# Side-chain replacements in a minibinder for Brevibacterium 3-hydroxyacyl-CoA dehydrogenase

The target is 3-hydroxyacyl-CoA dehydrogenase from Brevibacterium, or possibly one domain of it: MTAQLDAPVIRKPHARTSHTRPTPPAPRSPRVETSGVDNVVTALAVACVEILQGRRSASTLVRWATPELIDRLRTFAQVRTKLARTRPAPAARISPGAIRVCHLNPNVVEASVNIMSPDRRRAVALRLESTSGRWILHELVIV

The starting binder is: MFVINLSDEELERDIEAMEKLLKELLKRYRKSKNKSKEGRFYRDEIREFAKVYKAYKKARRRRRQ

None of these binders has been made or assayed, so every structure and every effect on binding is a prediction.

1. Problem: What happens when Glu48 to Gln is made in the second helix of the starting binder? Solution: The mutant is predicted to bind better. Glu48 hydrogen-bonds to the target's Thr75, whereas Gln48 bonds to Gln78 and rests against Val79 on the same target helix. Glutamine has about the same reach without the charge, which may make it a better neighbor for the nonpolar valine. This mutant becomes the parent, meaning the best design so far, on which further replacements are made.

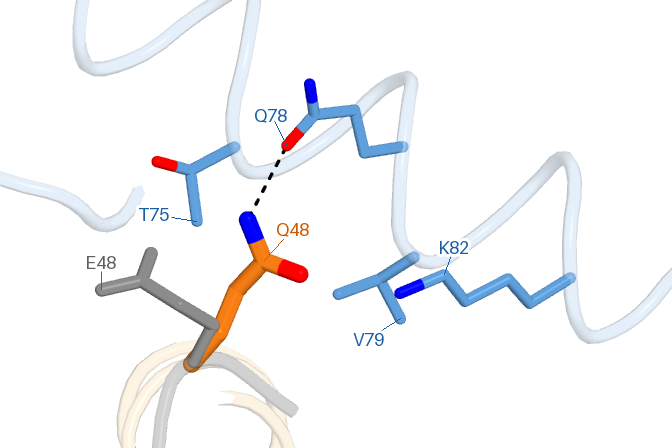
Glu48 to Gln, with the old side chain in gray, the new one in orange, and target residues Thr75, Gln78, Val79 and Lys82 in blue. Only one of the repeated predictions is pictured each time, with dashes for its possible hydrogen bonds; the text goes by what most predictions agree on, which may be fewer bonds.

2. Problem: How does the binder fare with Ile4 to Asn in its N-terminal loop, Leu21 to Glu in its first helix and Lys51 to Tyr in its second? Solution: It is expected to be a stronger binder, in a shifted pose. Lys51 had a salt bridge to the target's Asp6, while Tyr51 lies against Arg72, Thr75 and Phe76 of a target helix. Asn4 gives up the isoleucine's packing and its backbone bonds to target Val9 and Arg11, and Glu21 only grazes target Leu83, where the leucine had packed. Binder Met1 moves its backbone bonding to target Ile142, and binder Ala55 gains contact with Phe76. The binder seems to trade the target's N-terminal stretch for a better hold on the helix, though no single replacement can take the credit. All three are carried forward.

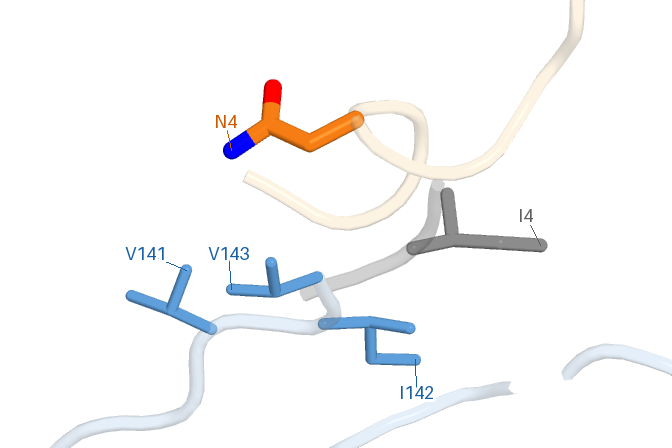
Ile4 to Asn near target Val141, Ile142 and Val143, with the old binder laid onto the new pose.

3. Problem: What is the effect of combining Phe2 to Ile in the loop with Asp14 to Glu and Gln48 to Lys in the helices? Solution: Binding is predicted to be far worse. In the parent, Phe2 fills a largely nonpolar pocket formed by the target's Leu52, Arg72, Leu73, Phe76 and Leu140. Ile2 no longer reaches Leu73 or Leu140. Glu14 lacks the aspartate's salt bridge to target Arg87, and Lys48 loses the hydrogen bond to target Lys82. Any of these losses could contribute.

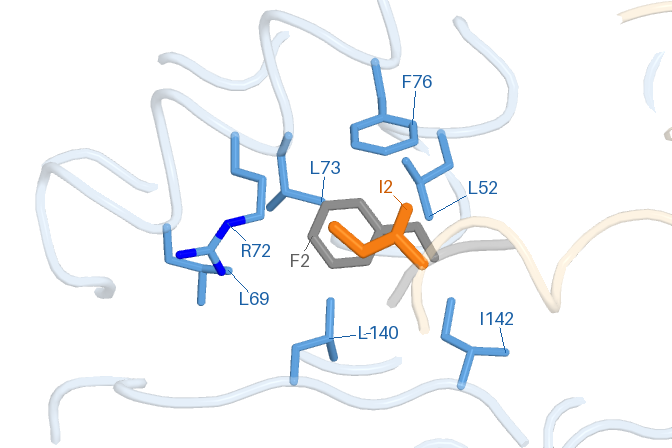
Phe2 to Ile among target residues including Leu52, Arg72, Leu73, Phe76 and Leu140.

4. Problem: Do Met1 to Phe, at the tip of the loop, and Met18 to His, in the first helix, help or hurt? Solution: Together they are expected to hurt badly. The mutant cannot be placed reliably on the target, so its contacts are unknown. The parent's Met1 bonds through its backbone to target Ile142, and Met18 lies against target Val79 and Leu83. A polar histidine may suit that greasy patch poorly, but the two effects cannot be separated.

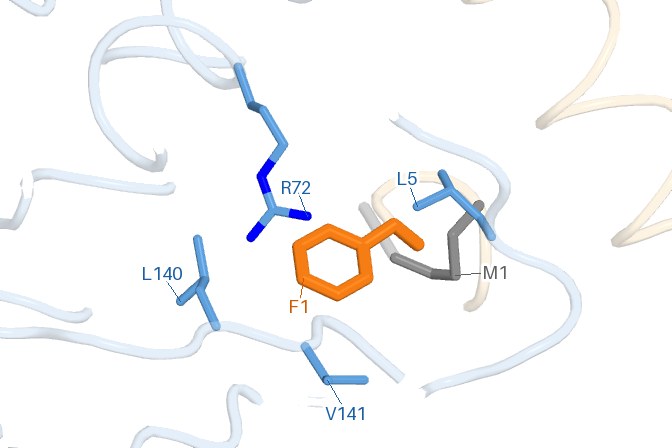
Met1 to Phe with target Leu5, Arg72, Leu140 and Val141.

5. Problem: What does Phe2 to Ile do as a single replacement? Solution: This mutant is expected to be a much weaker binder than the parent. Ile2 again keeps the target's Leu52, Arg72 and Phe76 while losing Leu73, Leu140 and a backbone hydrogen bond to Arg80. The salt bridge from binder Asp14 to target Arg87 also disappears. The smaller, branched side chain probably leaves part of the pocket empty, with no other binder residue moving in to fill it.

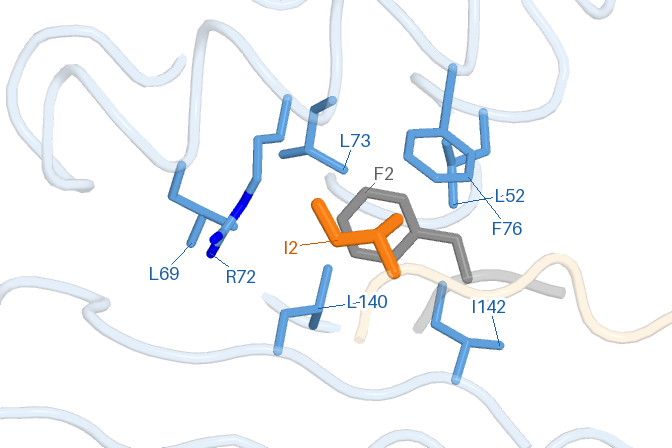
Phe2 to Ile with target Leu52, Leu69, Arg72, Leu73, Phe76, Leu140 and Ile142.

6. Problem: Glu10 to Gln turns an acid in the binder's first helix into an amide. What follows? Solution: The mutant is predicted to bind far worse. Glu10 forms a salt bridge with the target's Arg120, whereas Gln10 finds no lasting partner. The pose shifts, and binder Gln48 comes away from target Thr75. Since the two side chains are nearly the same size, the negative charge is probably what matters here.

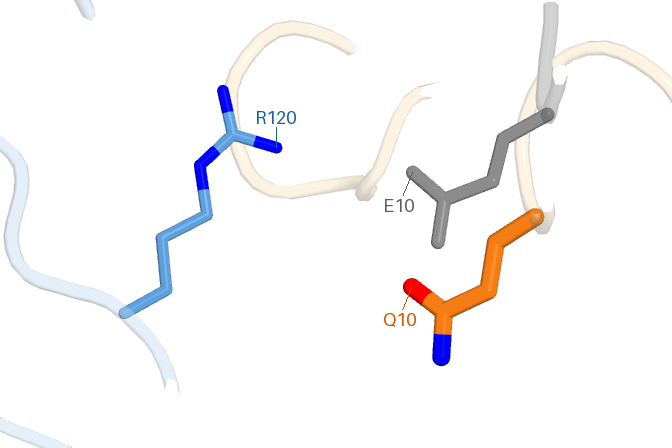
Glu10 to Gln beside target Arg120.

7. Problem: How does a mutant with Asp14 to Arg, Glu21 to Arg and Val52 to Pro compare with the parent? Solution: It is expected to be a far weaker binder, and no trustworthy complex emerges. The parent's Val52 sits in the second helix against target Thr75, Phe76 and Val79, and proline, which lacks a backbone NH, could distort that helix. Arg14 also puts a positive charge where aspartate had paired with target Arg87, while position 21 had little contact to lose. Both explanations are plausible, but neither is tested alone.

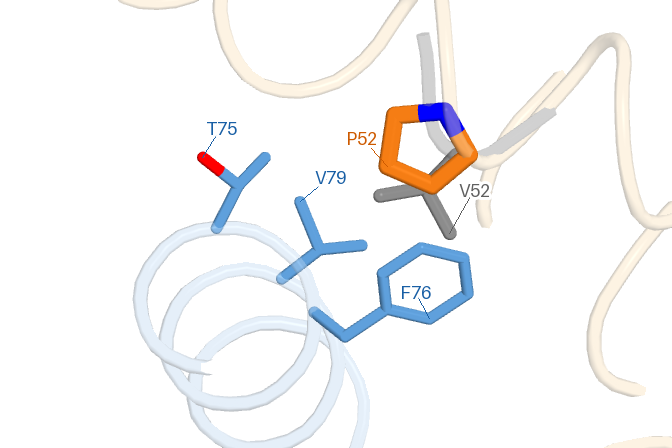
Val52 to Pro near target Thr75, Phe76 and Val79, with the mutant laid onto the parent's pose.

8. Problem: What comes of Ala17 to His in the binder's first helix? Solution: The replacement is expected to hurt greatly. Ala17 only brushes the target's Leu83 and Arg87, and His17 is similarly loose beside Leu83 and Thr86, so local contacts do not explain the result. Farther off, binder Met1 loses its backbone bond to target Ile142, and binder Phe2 loses target Arg72 and Leu73 while gaining Arg80. The larger side chain may disturb the loop's seating indirectly.

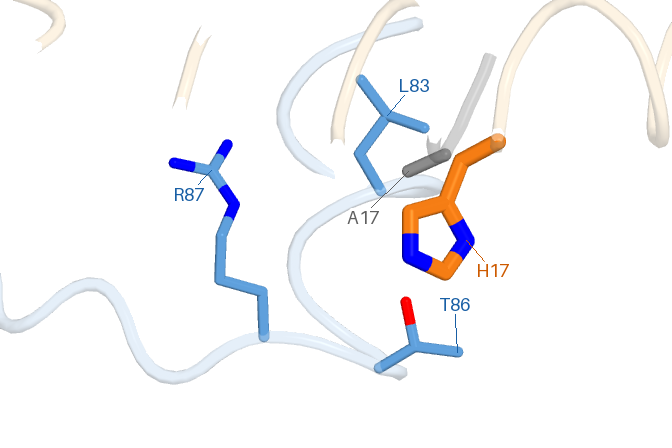
Ala17 to His with target Leu83, Thr86 and Arg87.

9. Problem: Suppose Met1 to Gly is combined with Glu45 to Leu and Val52 to Phe in the second helix. What is the result? Solution: The mutant is predicted to bind much worse, and it adopts a different pose. Phe52 lies on another surface, which includes the target's Ala125, Leu126 and Val141. The salt bridge from binder Glu45 to target Lys82 is gone, as is the backbone bond from Met1 to target Ile142. The ring may be too large for the valine's site, although the other replacements could also drive the move.

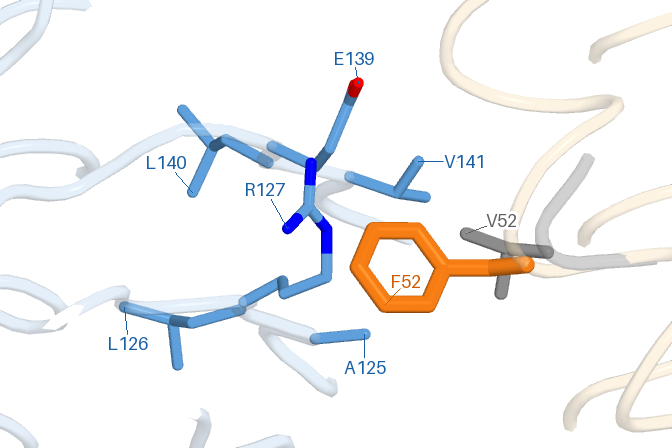
Val52 to Phe near target Ala125, Leu126, Glu139, Leu140 and Val141, with the old binder laid onto the new pose.

10. Problem: How does Tyr51 to Ser, in the second helix, affect the binder? Solution: A weaker binder is expected, though the setback is smaller than the preceding ones. Tyr51 spreads across the target's Arg72, Thr75 and Phe76, while serine scarcely reaches Thr75. New hydrogen bonds from binder Asn4 and Asn5 to target Ile142 and Arg122 do not make up the difference. This suggests that the broad tyrosine side chain supplies useful packing.

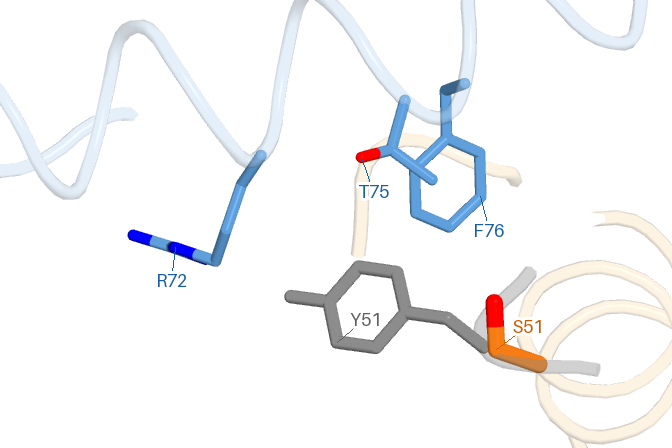
Tyr51 to Ser with target Arg72, Thr75 and Phe76.

11. Problem: What happens with Val3 to Gln in the binder's loop? Solution: The mutant is predicted to bind far worse, with no dependable placement on the target. In the parent, Val3 makes only glancing contact with target Phe76 and Arg80, which does not account for so large an effect. Valine favors an extended backbone, so it may help to shape the loop in a way that a flexible, polar glutamine does not.

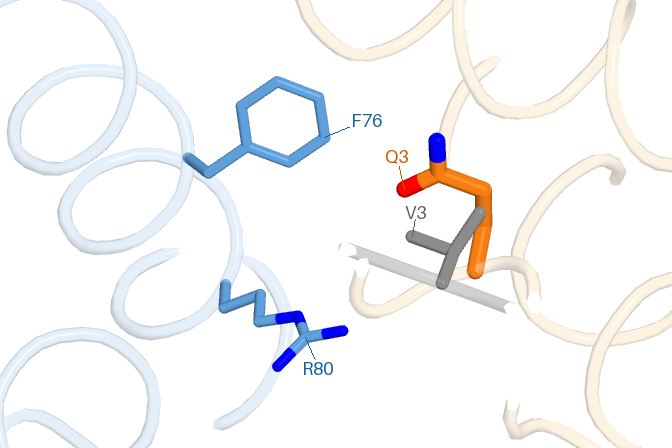
Val3 to Gln near target Phe76 and Arg80, with the mutant laid onto the parent's pose.

12. Problem: Met1 to Ile and Phe2 to Leu exchange nonpolar side chains at the start of the binder. How does this mutant fare? Solution: The pair is expected to hurt a great deal. Leu2 keeps the target's Leu73, Phe76 and Leu140 but loses Leu52 and Arg72, the side of the pocket that Ile2 had retained. Ile1 lacks the backbone bond to target Ile142. Incomplete filling of the pocket is again a likely cause, although position 1 may share the blame.

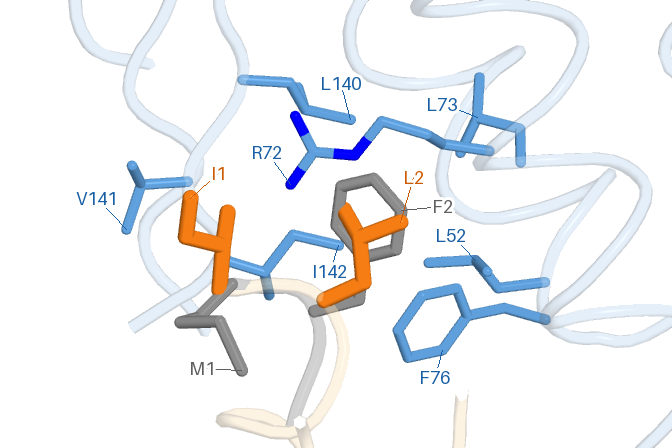
Phe2 to Leu and Met1 to Ile with target Leu52, Arg72, Leu73, Phe76 and Leu140 through Ile142.

13. Problem: What do Phe2 to Tyr and Asp14 to Glu do together? Solution: They are expected to give a much weaker binder, whose position on the target is uncertain. Tyrosine adds a hydroxyl to a ring that sat among the target's Leu52, Leu73 and Leu140, where it might find no hydrogen-bond partner. Glutamate lengthens the side chain that paired with target Arg87, and it failed to keep that salt bridge in mutant 3. Either could be responsible.

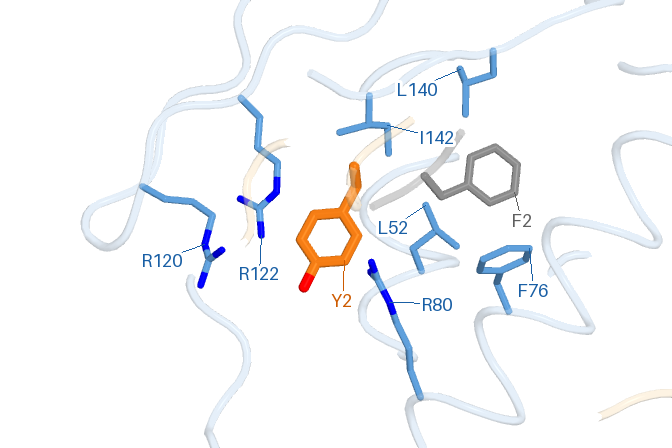
Phe2 to Tyr near target Leu52, Phe76, Arg80, Leu140 and Ile142, with the mutant laid onto the parent's pose.

14. Problem: What is the outcome of Met1 to Trp, Arg13 to Gln and Gln48 to Asn? Solution: Binding is predicted to be far worse, and the modelled complex is too uncertain to interpret. The parent's Arg13, in the first helix, lies against target Arg87, so replacing it could remove packing as well as repulsion. Asn48 may be too short for the glutamine's hydrogen bonds to target Gln78 and Lys82, and Trp1 adds bulk beside the target strand. The cause remains unresolved.

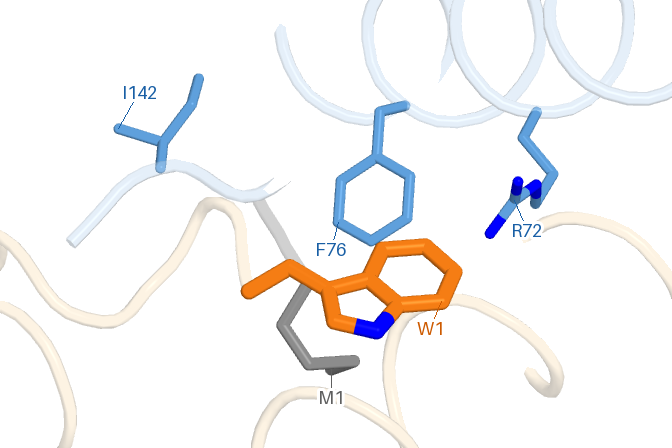
Met1 to Trp with target Arg72, Phe76 and Ile142.

15. Problem: How does the binder respond to Asn5 to Met and Leu6 to Gln in the loop, along with Glu10 to Gln? Solution: It is predicted to bind much worse. Met5 gains packing against the target's Val49, Ile115, Arg122 and Ile142, and Gln6 takes over the backbone hydrogen bond to Arg120. However, the salt bridge from Glu10 to target Arg120 is lost, and binder Tyr51 leaves target Arg72 and Phe76. Glu10 to Gln was costly alone, so this mutant says little about the merits of the loop replacements.

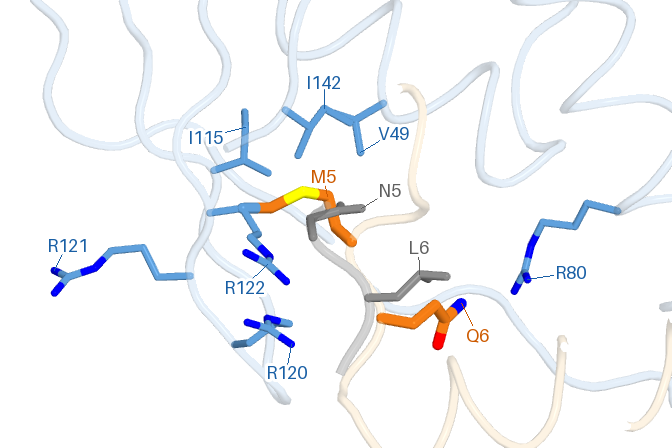
Asn5 to Met and Leu6 to Gln near target Val49, Ile115, Arg120, Arg122 and Ile142, with the old binder laid onto the new pose.

16. Problem: What results from Phe2 to Val and Asn5 to Asp, both in the loop? Solution: The mutant is predicted to bind better. Val2 leaves the pocket, forms backbone hydrogen bonds with the target's Leu140 and Ile142, and rests on Val141. Binder Met1 moves in against target Leu69, Arg72 and Leu73. Asp5 keeps the backbone bond to target Arg120 and adds salt bridges to Arg80 and Arg122. Losing the ring is probably tolerable here because methionine takes over the pocket while valine, which suits strands, pairs with the target's backbone. Neither replacement is tested alone, and both are carried into the new parent.

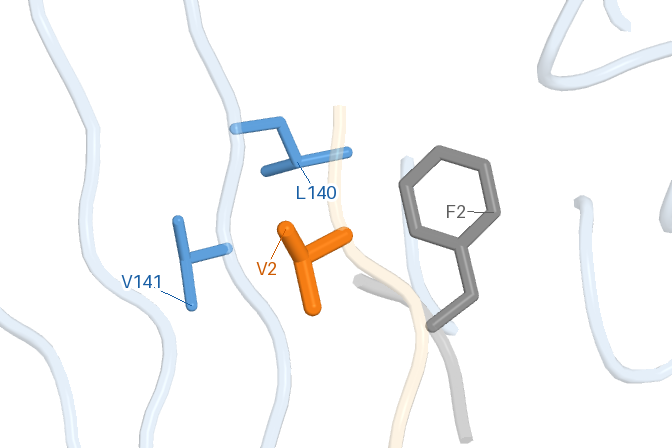
Phe2 to Val near target Leu140 and Val141, with the old binder laid onto the new pose.

17. Problem: What do Phe49 to Tyr, Tyr51 to Phe and Val52 to Ile do in this parent's second helix? Solution: They are expected to hurt severely. Tyr49 keeps the target's Val79 and Lys82 but loses Leu83. Phe51 holds target Arg72 but loses Thr75 and Phe76, and binder Ala55 also parts from Phe76. Ile52 has the same partners as valine. This face may fit so closely that even conservative replacements unsettle it, though their separate effects are unknown.

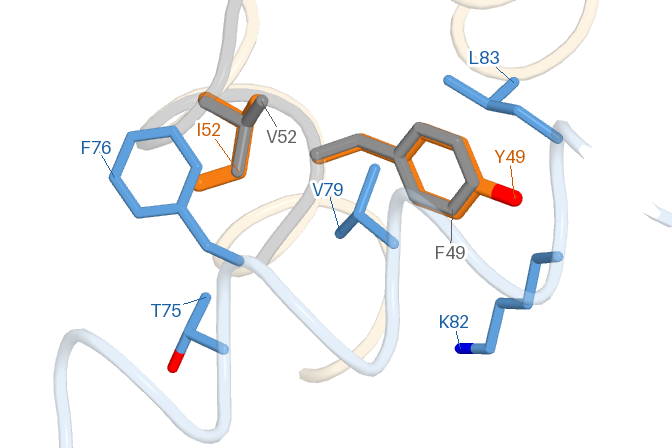
Val52 to Ile and Phe49 to Tyr with target Thr75, Phe76, Val79, Lys82 and Leu83.

18. Problem: How does a mutant carrying Asp5 to Phe, Asp14 to Met and, in the second helix, Tyr56 to Ser compare? Solution: It is expected to be a far weaker binder. Phe5 and Met14 both find packing, but the salt bridges to the target's Arg80, Arg122 and Arg87 vanish. Ser56 keeps neither the tyrosine's contact with target Phe76 nor its hydrogen bond to Arg80, and binder Met1 withdraws from target Leu69, Arg72 and Leu73. The added nonpolar contact apparently cannot repay these combined losses.

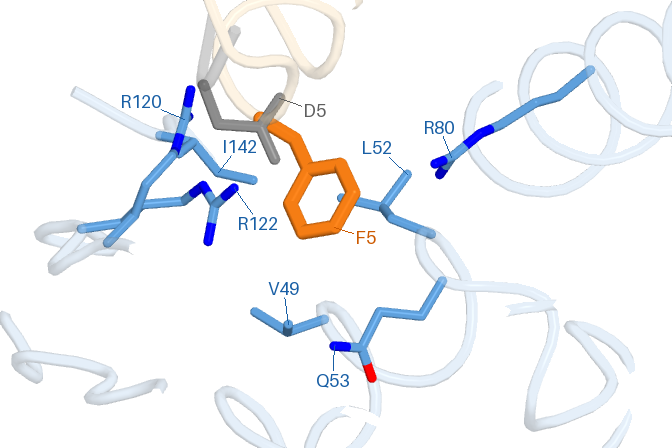
Asp5 to Phe with target Val49, Leu52, Gln53, Arg80, Arg120 and Arg122.

19. Problem: What is the effect of Glu10 to Asp, Val52 to Ile and Tyr56 to Phe? Solution: The mutant is predicted to bind far worse, and no reliable pose is found. Asp10 keeps its charge but may fall short of target Arg120. Phe56 lacks the hydroxyl that presumably bonds to target Arg80, and Ile52 may crowd the target helix around Phe76 and Val79. These are inferences from the parent's contacts, and none is isolated.

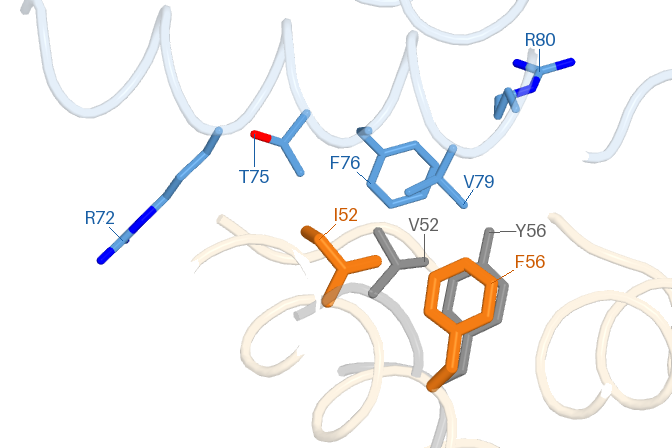
Val52 to Ile and Tyr56 to Phe with target Arg72, Thr75, Phe76, Val79 and Arg80.

The best design is mutant 16, which is predicted to bind far better than the starting binder and has a confidently modelled interface. It carries Phe2 to Val, Ile4 to Asn, Asn5 to Asp, Leu21 to Glu, Glu48 to Gln and Lys51 to Tyr.

Its sequence is: MVVNDLSDEELERDIEAMEKELKELLKRYRKSKNKSKEGRFYRDEIRQFAYVYKAYKKARRRRRQ

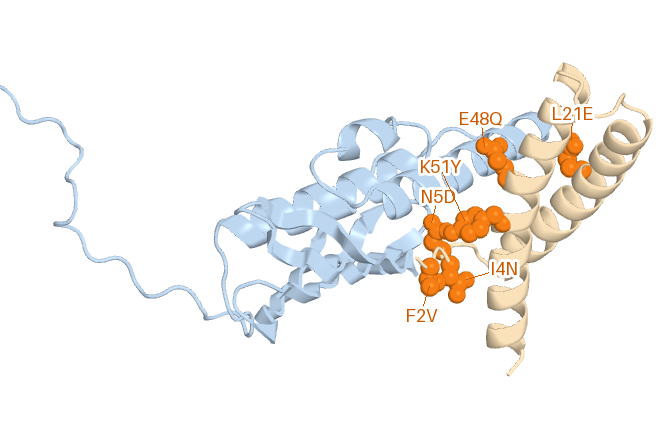
The whole final complex, with the target in pale blue, the binder in pale orange and the side chains that differ from the start as orange spheres.

The predictions favor a binder whose N-terminal loop both pairs with the target strand at Leu140 to Ile142 and fills the neighboring pocket around Leu73 and Phe76. In the best design, Val2 and Asn4 supply the backbone bonds, while nonpolar Met1 and Val3 supply the packing. A smaller side chain than phenylalanine at position 2 is favored only in the arrangement seen with Asp5, where Met1 takes over the pocket.

They also favor acids facing the target's basic residues: binder Asp5 with Arg80 and Arg122, Glu10 with Arg120, Asp14 with Arg87, and Glu45 with Lys82. The evidence is most direct for Glu10. Along the target helix from Arg72 to Leu83, the favored binder surface has aromatic Phe49, Tyr51 and Tyr56, compact Val52 and Ala55, nonpolar Met18 and a neutral amide at position 48.

The predictions argue against neutralizing Glu10, leaving the pocket partly empty, shrinking Tyr51 to serine, or placing glutamine at position 3 or histidine at position 17. Proline or a larger side chain at position 52 also appears only in mutants predicted to bind far worse, though always alongside other replacements.